Mutating a nanobody against a GFA family protein

The target, a GFA family protein from Alphaproteobacteria: MTQASKAREGQDHEGGCRCGQLRFRMTTPALFTAACHCRGCQRMSGGPYSLTVAVAADRFEVTEGETVIGGLHGADIAHFHCPHCLSWVFTRPTGMDFVNIRTPMLDDPSGFTPFLETCTKDRLEGVTTTAPHSYEAFPPMEEFGDLLATYAAGPGRTG

The starting binder, a 119-residue nanobody: QVQLQESGGGLVQSGGSLRLSCAASRNILSLYLTGWYRQAPGNQRELVASIFVLGKRDYVDSVKGRFTISRDIAENTVYLQMNSLNPEDTAVYYCKGERTRKGETYEYWGKGTQVTVSS

This is the structural model for those sequences.
């Protein structure tokens, strides 16, 4: 008997920053999971890419602590950090109804491997992911529909 | 093939409210854009409100502040909450969905639901 992916079943998942003061809850199903190779994500994370679980905005809640906006931000995007340990915990793109949660900030990040990867033109040498969908930059806006529907259907392909 | 079915239309007095529903036969996430159009007699069909699959909303100026588009992904349903209705809002309201697959764009339309606002 195979367990269904927890990223796609309706379950609560908790997480928080490195120091524990900022806590959150997210509720699956996720919209998608991703790795972003852009130079900004590399610099903000200090790693080869950022890892993301995207959920609808009404499926995300800060449950303890405070946030501060950090990183490179402006009219289009806000990155939210713990003000004490400076962990980058989540990001809110302006005008959209979803939240990008840093996958490593989940208490149990297993099962949230990237479905898509973006900005592979900036990929560091020797770095790979298992994402089945790769983009040199970003998916065209109109392609997100099929990407999200494919992700929601699970490991089986829907065409 | 996606089938779209509207409901919630009817007769309402000026100043009243209605909520339209558009149920999709398949996962609405496959529709990168969904929205509401309306057509009054003698006029062309016009966009009222749309919502992008990642949640960005757009409205025609005449309904801003009065109408709200929303959705319930689990129920495969898109809504149009219409408040402060006036007789100029009288029209048949249509649900539209757009999908792009392998570079080709497909449009899906519901059959429409009549909204009539009496003075």
């Amino acid at each position: 008997m195979t367990q269904a992916s927890k990223a796609r079943e309706g379950q609560d998942h908790e997480g928080g920053c490195r120091c524990g003061q900022l806590r959150f809850r997210m509720t699956t199903p996720a919209l998608f999971t991703a790795a972003c190779h852009c130079r900004g994500c590399q610099r903000m994370s200090g790693g080869p890419y950022s890892l993301t679980v995207a959920v609808a905005a009404d499926r995300f809640e800060v449950t303890e602590g405070e946030t501060v906006i950090g990183g490179l931000h402006g009219a289009d995007i806000a990155h939210f950090h713990c003000p004490h340990c400076l962990s980058w915990v989540f990001t809110r793109p302006t005008g959209m109804d979803f939240v990008n949660i840093r996958t490593p900030m989940l208490d149990d990040p297993s099962g949230f491997t990237p479905f898509l990867e973006t900005c592979t033109k900036d990929r560091l040498e020797g770095v790979t992911t298992t994402a089945p969908h790769s983009y040199e930059a970003f998916p065209p806006m109109e392609e997100f529909g099929d990407l999200l529907a494919t992700y929601a259907a699970g490991p089986g392909r829907t065409g | 093939q996606v089938q779209l079915q509207e409901s919630g239309g009817g007769l309402v007095q000026s100043g009243g409210s209605l909520r339209l529903s558009c149920a999709a036969s398949r996962n609405i996430l496959s529709l990168y854009l969904t929205g509401w159009y309306r057509q009054a007699p003698g006029n062309q069909r016009e966009l009222v409100a749309s919502i992008f699959v990642l949640g960005k909303r757009d409205y025609v100026d005449s309904v801003k502040g009065r109408f709200t588009i929303s959705r319930d992904i689990a129920e495969n349903t898109v809504y149009l909450q219409m408040n402060s209705l006036n007789p100029e809002d009288t029209a048949v309201y249509y649900c539209k969905g757009e999908r792009t697959r392998k570079g080709e764009t497909y449009e899906y339309w519901g059959k429409g639901t009549q909204v009539t606002v009496s003075s």

The site combines a helical stretch of the target, from Met141 to Ala152, with a loop carrying Met96 and Asp97 and strand residues including Phe32, Ala56 and Phe98. Numbering is sequential along each chain and follows no antibody scheme. All structures and binding effects here are computed, and none has been measured.

In the starting design, binder Phe52 rests against target Met141 and Phe144, and binder Arg57 forms a salt bridge with target Asp97. Does F52Y/R57S, in CDR2, reduce affinity? Yes, predicted affinity decreases. The mutant cannot be placed reliably on the target, and this pair alone cannot show which mutation is responsible.

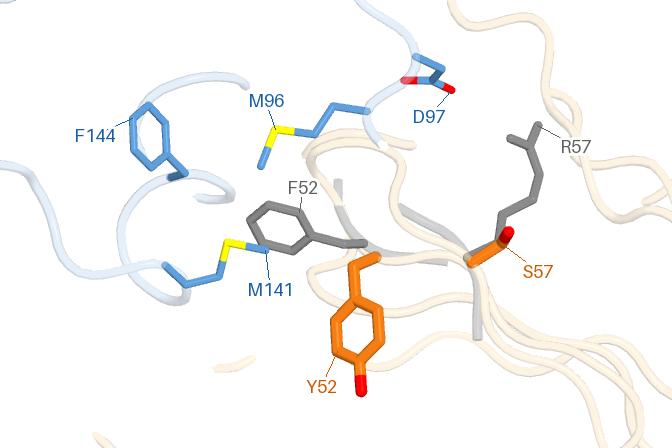
F52Y/R57S, with old side chains in gray, new ones in orange, and target Met96, Asp97, Met141 and Phe144 in blue. Throughout, dashed lines are the polar contacts of just the one model drawn; the text goes by what most predictions agree on, which may be fewer bonds.

Suppose F52Y alone, altering the ring beside target Met141 and Phe144, is said to improve on the start. Do you agree? The prediction disagrees: it binds worse. No dependable pose emerges, so the added hydroxyl seems hard to accommodate in this background.

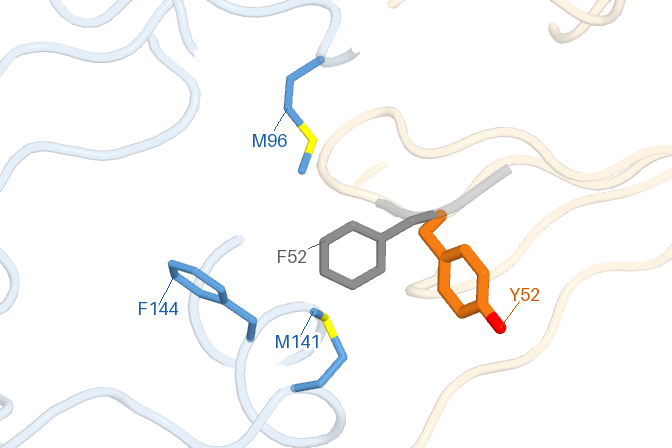
F52Y with target Met96, Met141 and Phe144.

True or false: R57K, replacing the arginine paired with target Asp97, costs some binding? True, predicted binding falls. The placement becomes uncertain even though the charge is kept, perhaps because lysine lacks arginine's reach and broad hydrogen-bonding head.

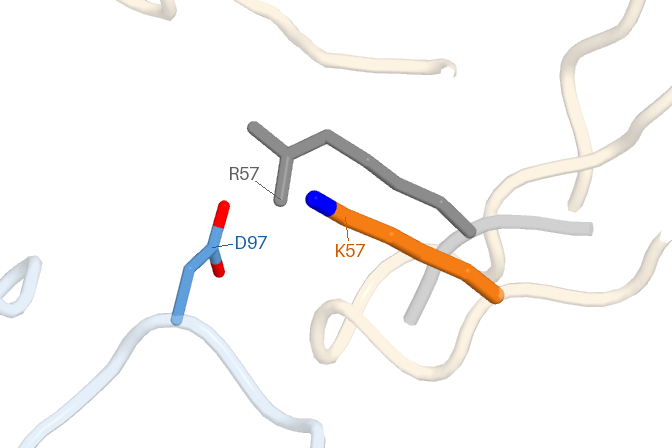
R57K with target Asp97.

Binder Ser30, in CDR1, only grazes target Gly145, Asp146 and Ala149. How would you describe the impact of S30H? Positive, the prediction suggests. His30 hydrogen-bonds to Asp146 and lies against Ala149, while binder Phe52 picks up target Met96. The larger polar side chain probably spans a gap that serine leaves open. S30H is carried forward.

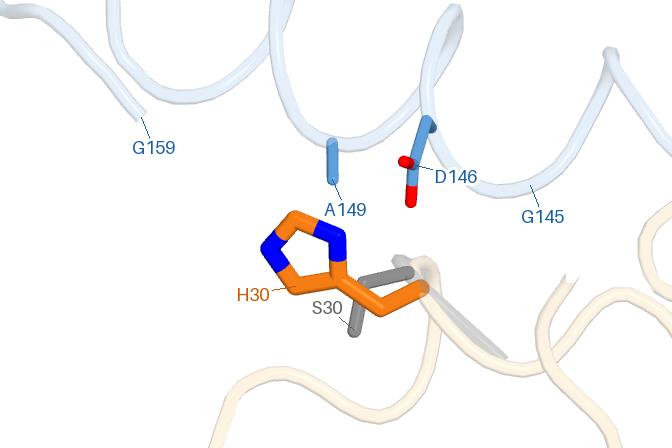
S30H with target Gly145, Asp146 and Ala149.

Binder Tyr32 touches target Glu142, and binder Phe52 now meets target Met96, Met141 and Phe144. If we introduce Y32F/F52S, does binding go down? Yes, it is predicted to drop. Phe32 keeps the Glu142 contact, but Ser52 finds no lasting partner. Binder Leu54 gains target Met141 but loses its backbone hydrogen bond to target Asp97, which gains a salt bridge to binder Arg71. Losing the ring at 52 is a plausible cause, though it is not isolated.

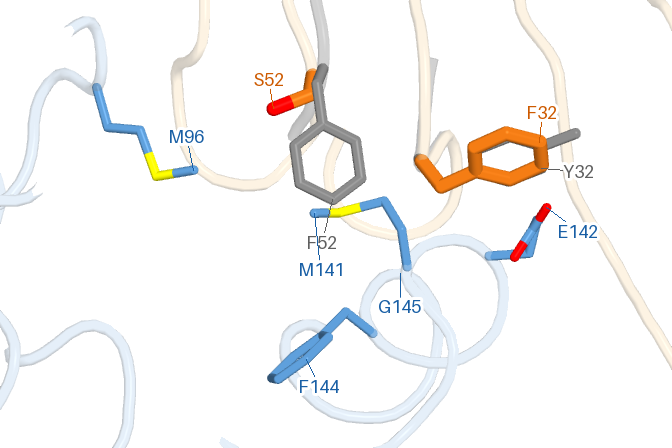
Y32F/F52S with target Met96, Met141, Glu142 and Phe144.

Binder Lys56, like Phe52, leans on target Met96. Does F52Y/K56F help or harm? Neither, really, in the prediction. Tyr52 touches target Met141 and hydrogen-bonds to its backbone, while Phe56 only skims target Gly95 and Met96. A gain may be offsetting a loss, and the pair is not kept.

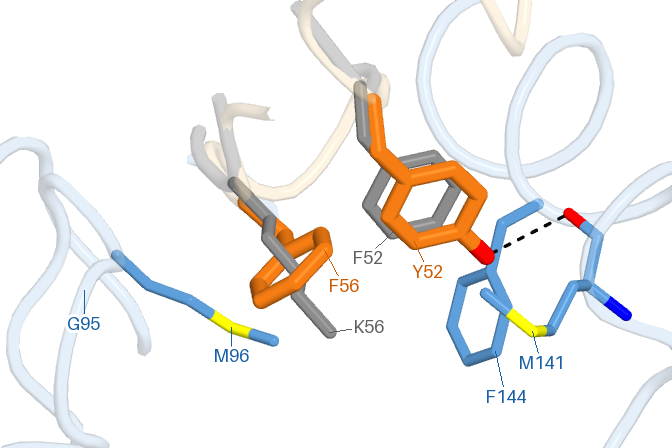
F52Y/K56F with target Gly95, Met96, Met141 and Phe144.

Does H30Y, replacing the histidine that hydrogen-bonds to target Asp146, reduce affinity? No, predicted affinity seems steady. Tyr30 gives up that bond but lies against target Asp146 and Ala149, so its larger ring may compensate. His30 stays.

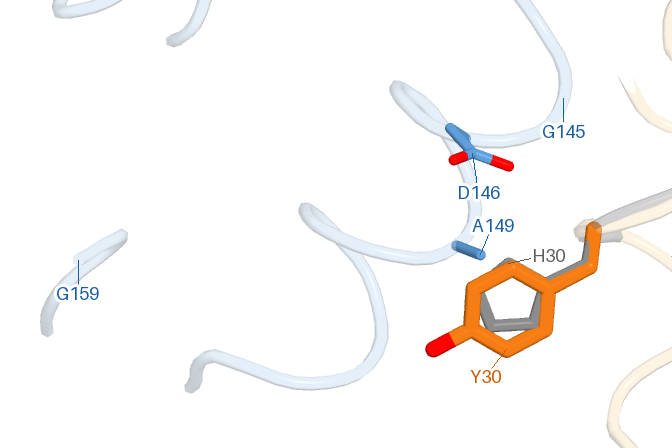
H30Y with target Gly145, Asp146 and Ala149.

Binder Thr100, in CDR3, sits against target Glu142. Would you agree that T100I beats the best design so far? The prediction says it binds far worse. No reliable pose remains, and a bulkier, wholly nonpolar side chain may be a poor neighbour for glutamate.

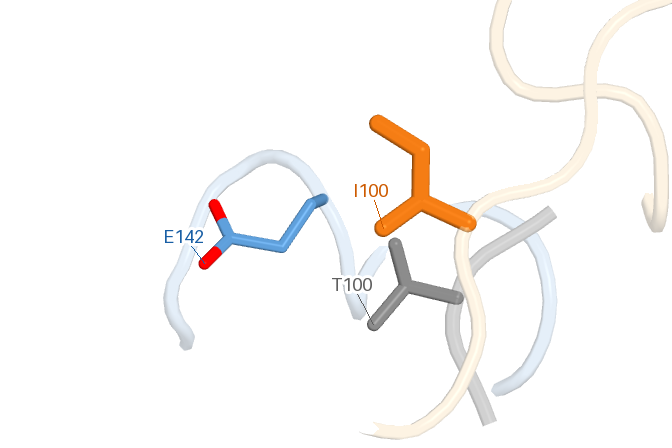
T100I with target Glu142.

Binder Leu54 contacts target Phe98, Phe144 and Leu148 and bonds backbone to backbone with Asp97, while binder Gly55 merely brushes that loop. True or false: L54M/G55E costs binding? True, modelled binding weakens. Met54 meets target Phe32, Phe98 and Met141 without the backbone bond, and Glu55 meets target Ala56 and Asp97. CDR3 gains contact with target Glu143, but binder Phe52 and Val53 lose target Met96 and Phe144, respectively. Either the repacking or an acid beside Asp97 could be responsible.

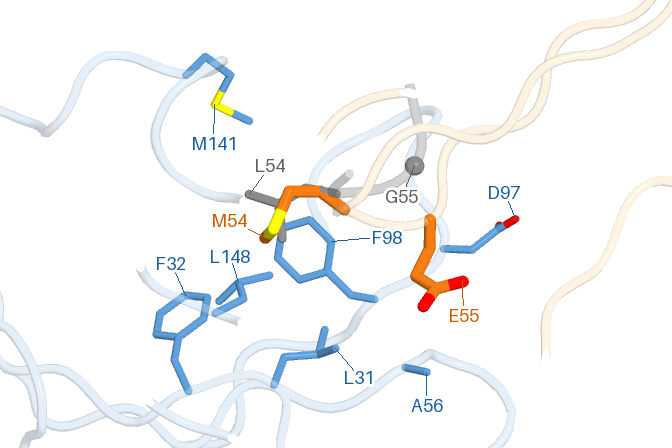
L54M/G55E with target Phe32, Ala56, Asp97, Phe98, Met141 and Leu148.

Binder Arg99 forms a salt bridge with target Asp146. What is the impact of R99M? Strongly negative, by prediction. The mutant has no convincing placement, probably because methionine offers length without the charge that aspartate attracts.

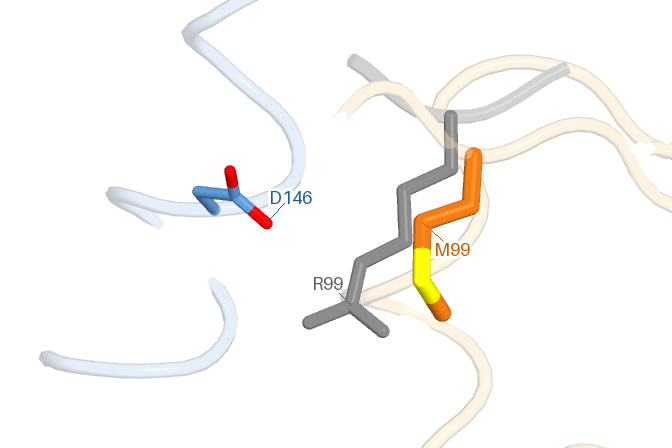
R99M with target Asp146.

Binder Leu29 lies against target Leu148 and Ala149. If we introduce L29M, does binding go down? No, it is predicted to hold steady. Met29 touches the same residues, suggesting that a flexible hydrophobic chain can do the same job. Leu29 stays.

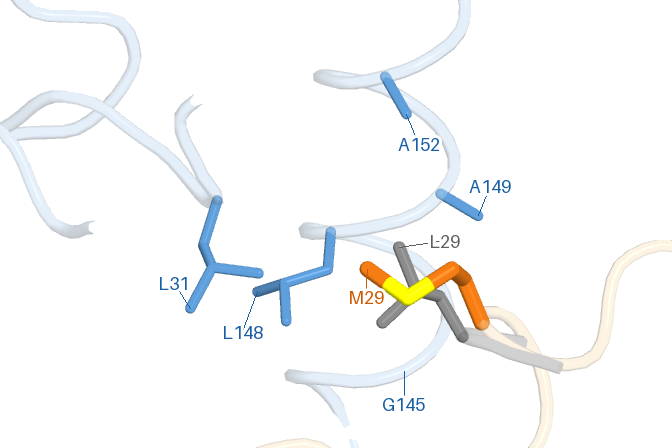
L29M with target Leu31, Leu148, Ala149 and Ala152.

Does R57L, at the arginine that bridges to target Asp97, help or harm? It harms predicted binding badly. Leucine cannot form a salt bridge, and no trustworthy pose is found. Together with the lysine mutant, this suggests that both charge and shape matter.

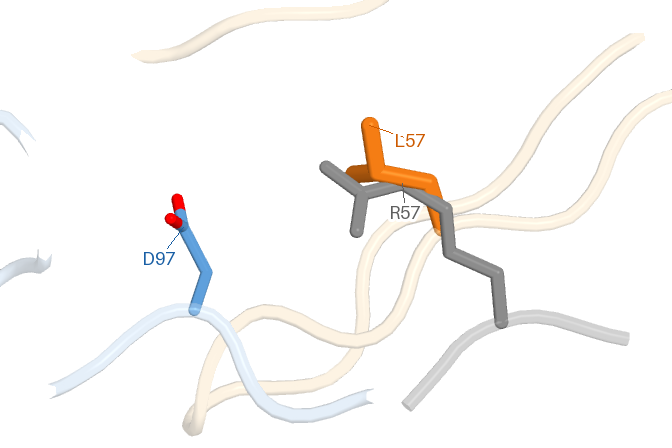
R57L with target Asp97.

Binder Phe52 contacts target Met96, Met141 and Phe144, while binder Gly55 hardly reaches the Asp97 loop. Does F52Y/G55L reduce affinity? No, predicted affinity rises greatly. Tyr52 hydrogen-bonds to the Met141 backbone. Leu55 settles against target Ala56 and Asp97 and takes over the Asp97 backbone bond from binder Leu54. Since F52Y brings no gain in earlier mutants, Leu55 may supply the benefit or help seat the tyrosine, but it is not tested alone. Both mutations join S30H.

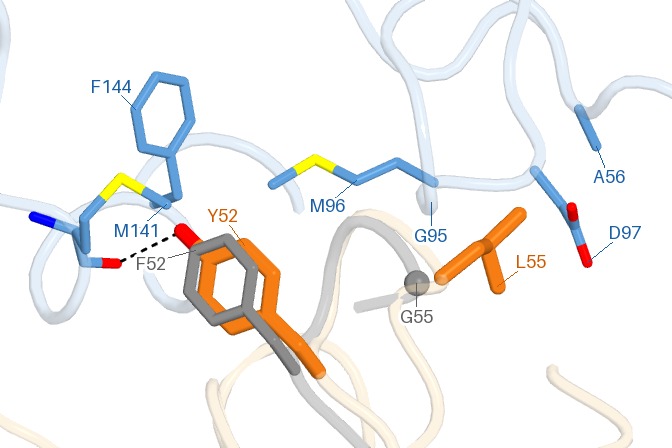
F52Y/G55L with target Ala56, Met96, Asp97, Met141 and Phe144.

Binder Val53 touches target Phe144, Gly145 and Leu148, and binder Arg99 pairs with target Asp146. Would you agree that V53L/R99N improves on the best design so far? The prediction disagrees: it binds far worse. The pose is unresolved. Losing the salt bridge would fit the R99M result, although crowding at 53 may contribute.

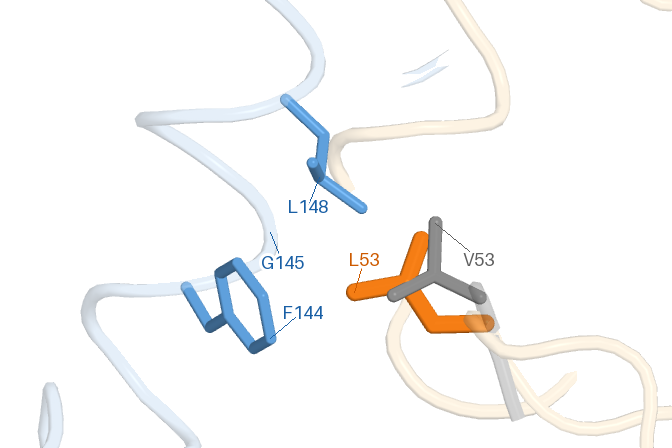
V53L with target Phe144, Gly145 and Leu148.

Binder Ile51 makes no persistent contact with the target. True or false: I51L costs binding? False, predicted binding improves. Leu51 has no regular target partner either, so contacts do not explain the gain. I51L is carried forward.

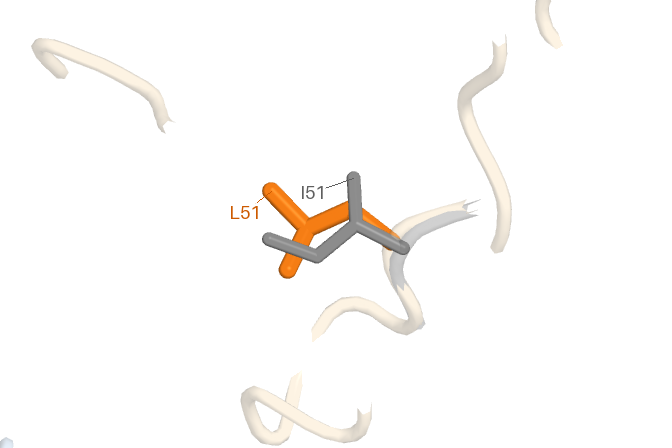
I51L, with no target residue near enough to draw.

Binder Tyr32 rests on target Glu142. How would you describe the impact of Y32M? Very negative, as computed. Met32 contacts target Phe144 instead. Binder Tyr52 loses its bond to target Met141, and binder Val53 leaves target Phe144 and Gly145, although binder His30 and Leu55 add contacts. The aromatic ring may help hold the neighbouring interface in place.

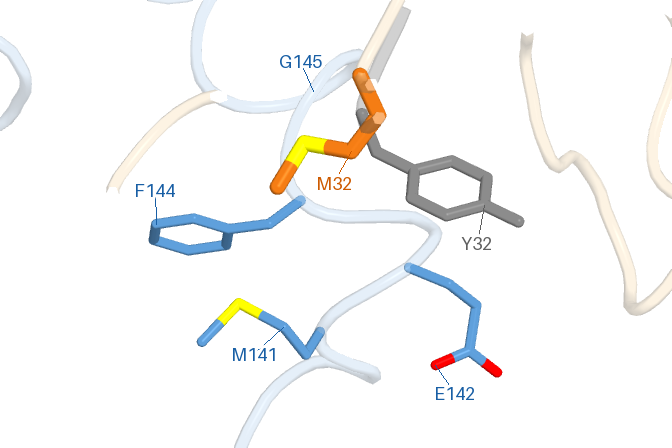
Y32M with target Met141, Glu142, Phe144 and Gly145.

If we introduce L29I, where leucine meets target Leu148 and Ala149, does binding go down? Yes, predicted binding drops sharply. Ile29 keeps those partners, but binder Tyr52 loses its hold on target Met141, and binder Leu54 trades target Phe32 for Met141. Unlike leucine and methionine, isoleucine branches next to the backbone, which may shift how the loops sit.

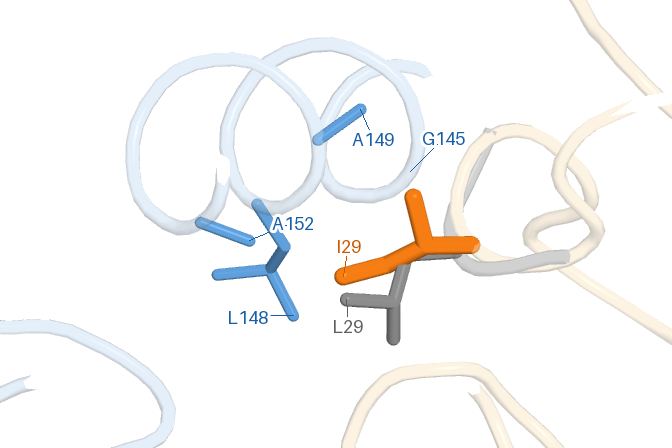
L29I with target Gly145, Leu148, Ala149 and Ala152.

The best design overall carries S30H/I51L/F52Y/G55L, has a confidently modelled interface and is predicted to bind far better than the start: QVQLQESGGGLVQSGGSLRLSCAASRNILHLYLTGWYRQAPGNQRELVASLYVLLKRDYVDSVKGRFTISRDIAENTVYLQMNSLNPEDTAVYYCKGERTRKGETYEYWGKGTQVTVSS

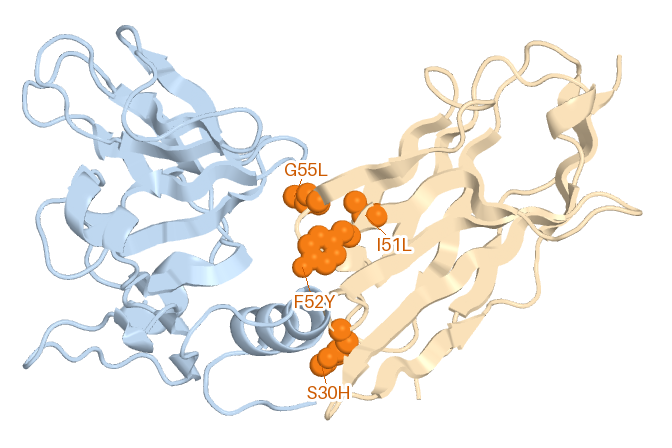
The final complex, with the target pale blue, the binder pale orange and the side chains changed from the start as orange spheres.

Against this target, the predictions favor hydrophobic packing supported by salt bridges. Binder Val53 and Leu54 cover the patch around target Phe98, Phe144 and Leu148, while arginines at binder positions 57 and 99 pair with target Asp97 and Asp146. They also favor binder Tyr52 together with Leu55, bonding to the backbones of target Met141 and Asp97, and leucine at 51. Along the target's helical stretch, the binder does best with leucine or methionine at 29, histidine or tyrosine at 30, tyrosine at 32 and threonine at 100.

The predictions argue against replacing either arginine, even with lysine at 57, and against isoleucine at 29 or 100, methionine at 32, or F52Y alone in the starting design. Serine at 52, leucine at 53, methionine at 54 and glutamate at 55 are also suspect, though each appears only alongside another mutation.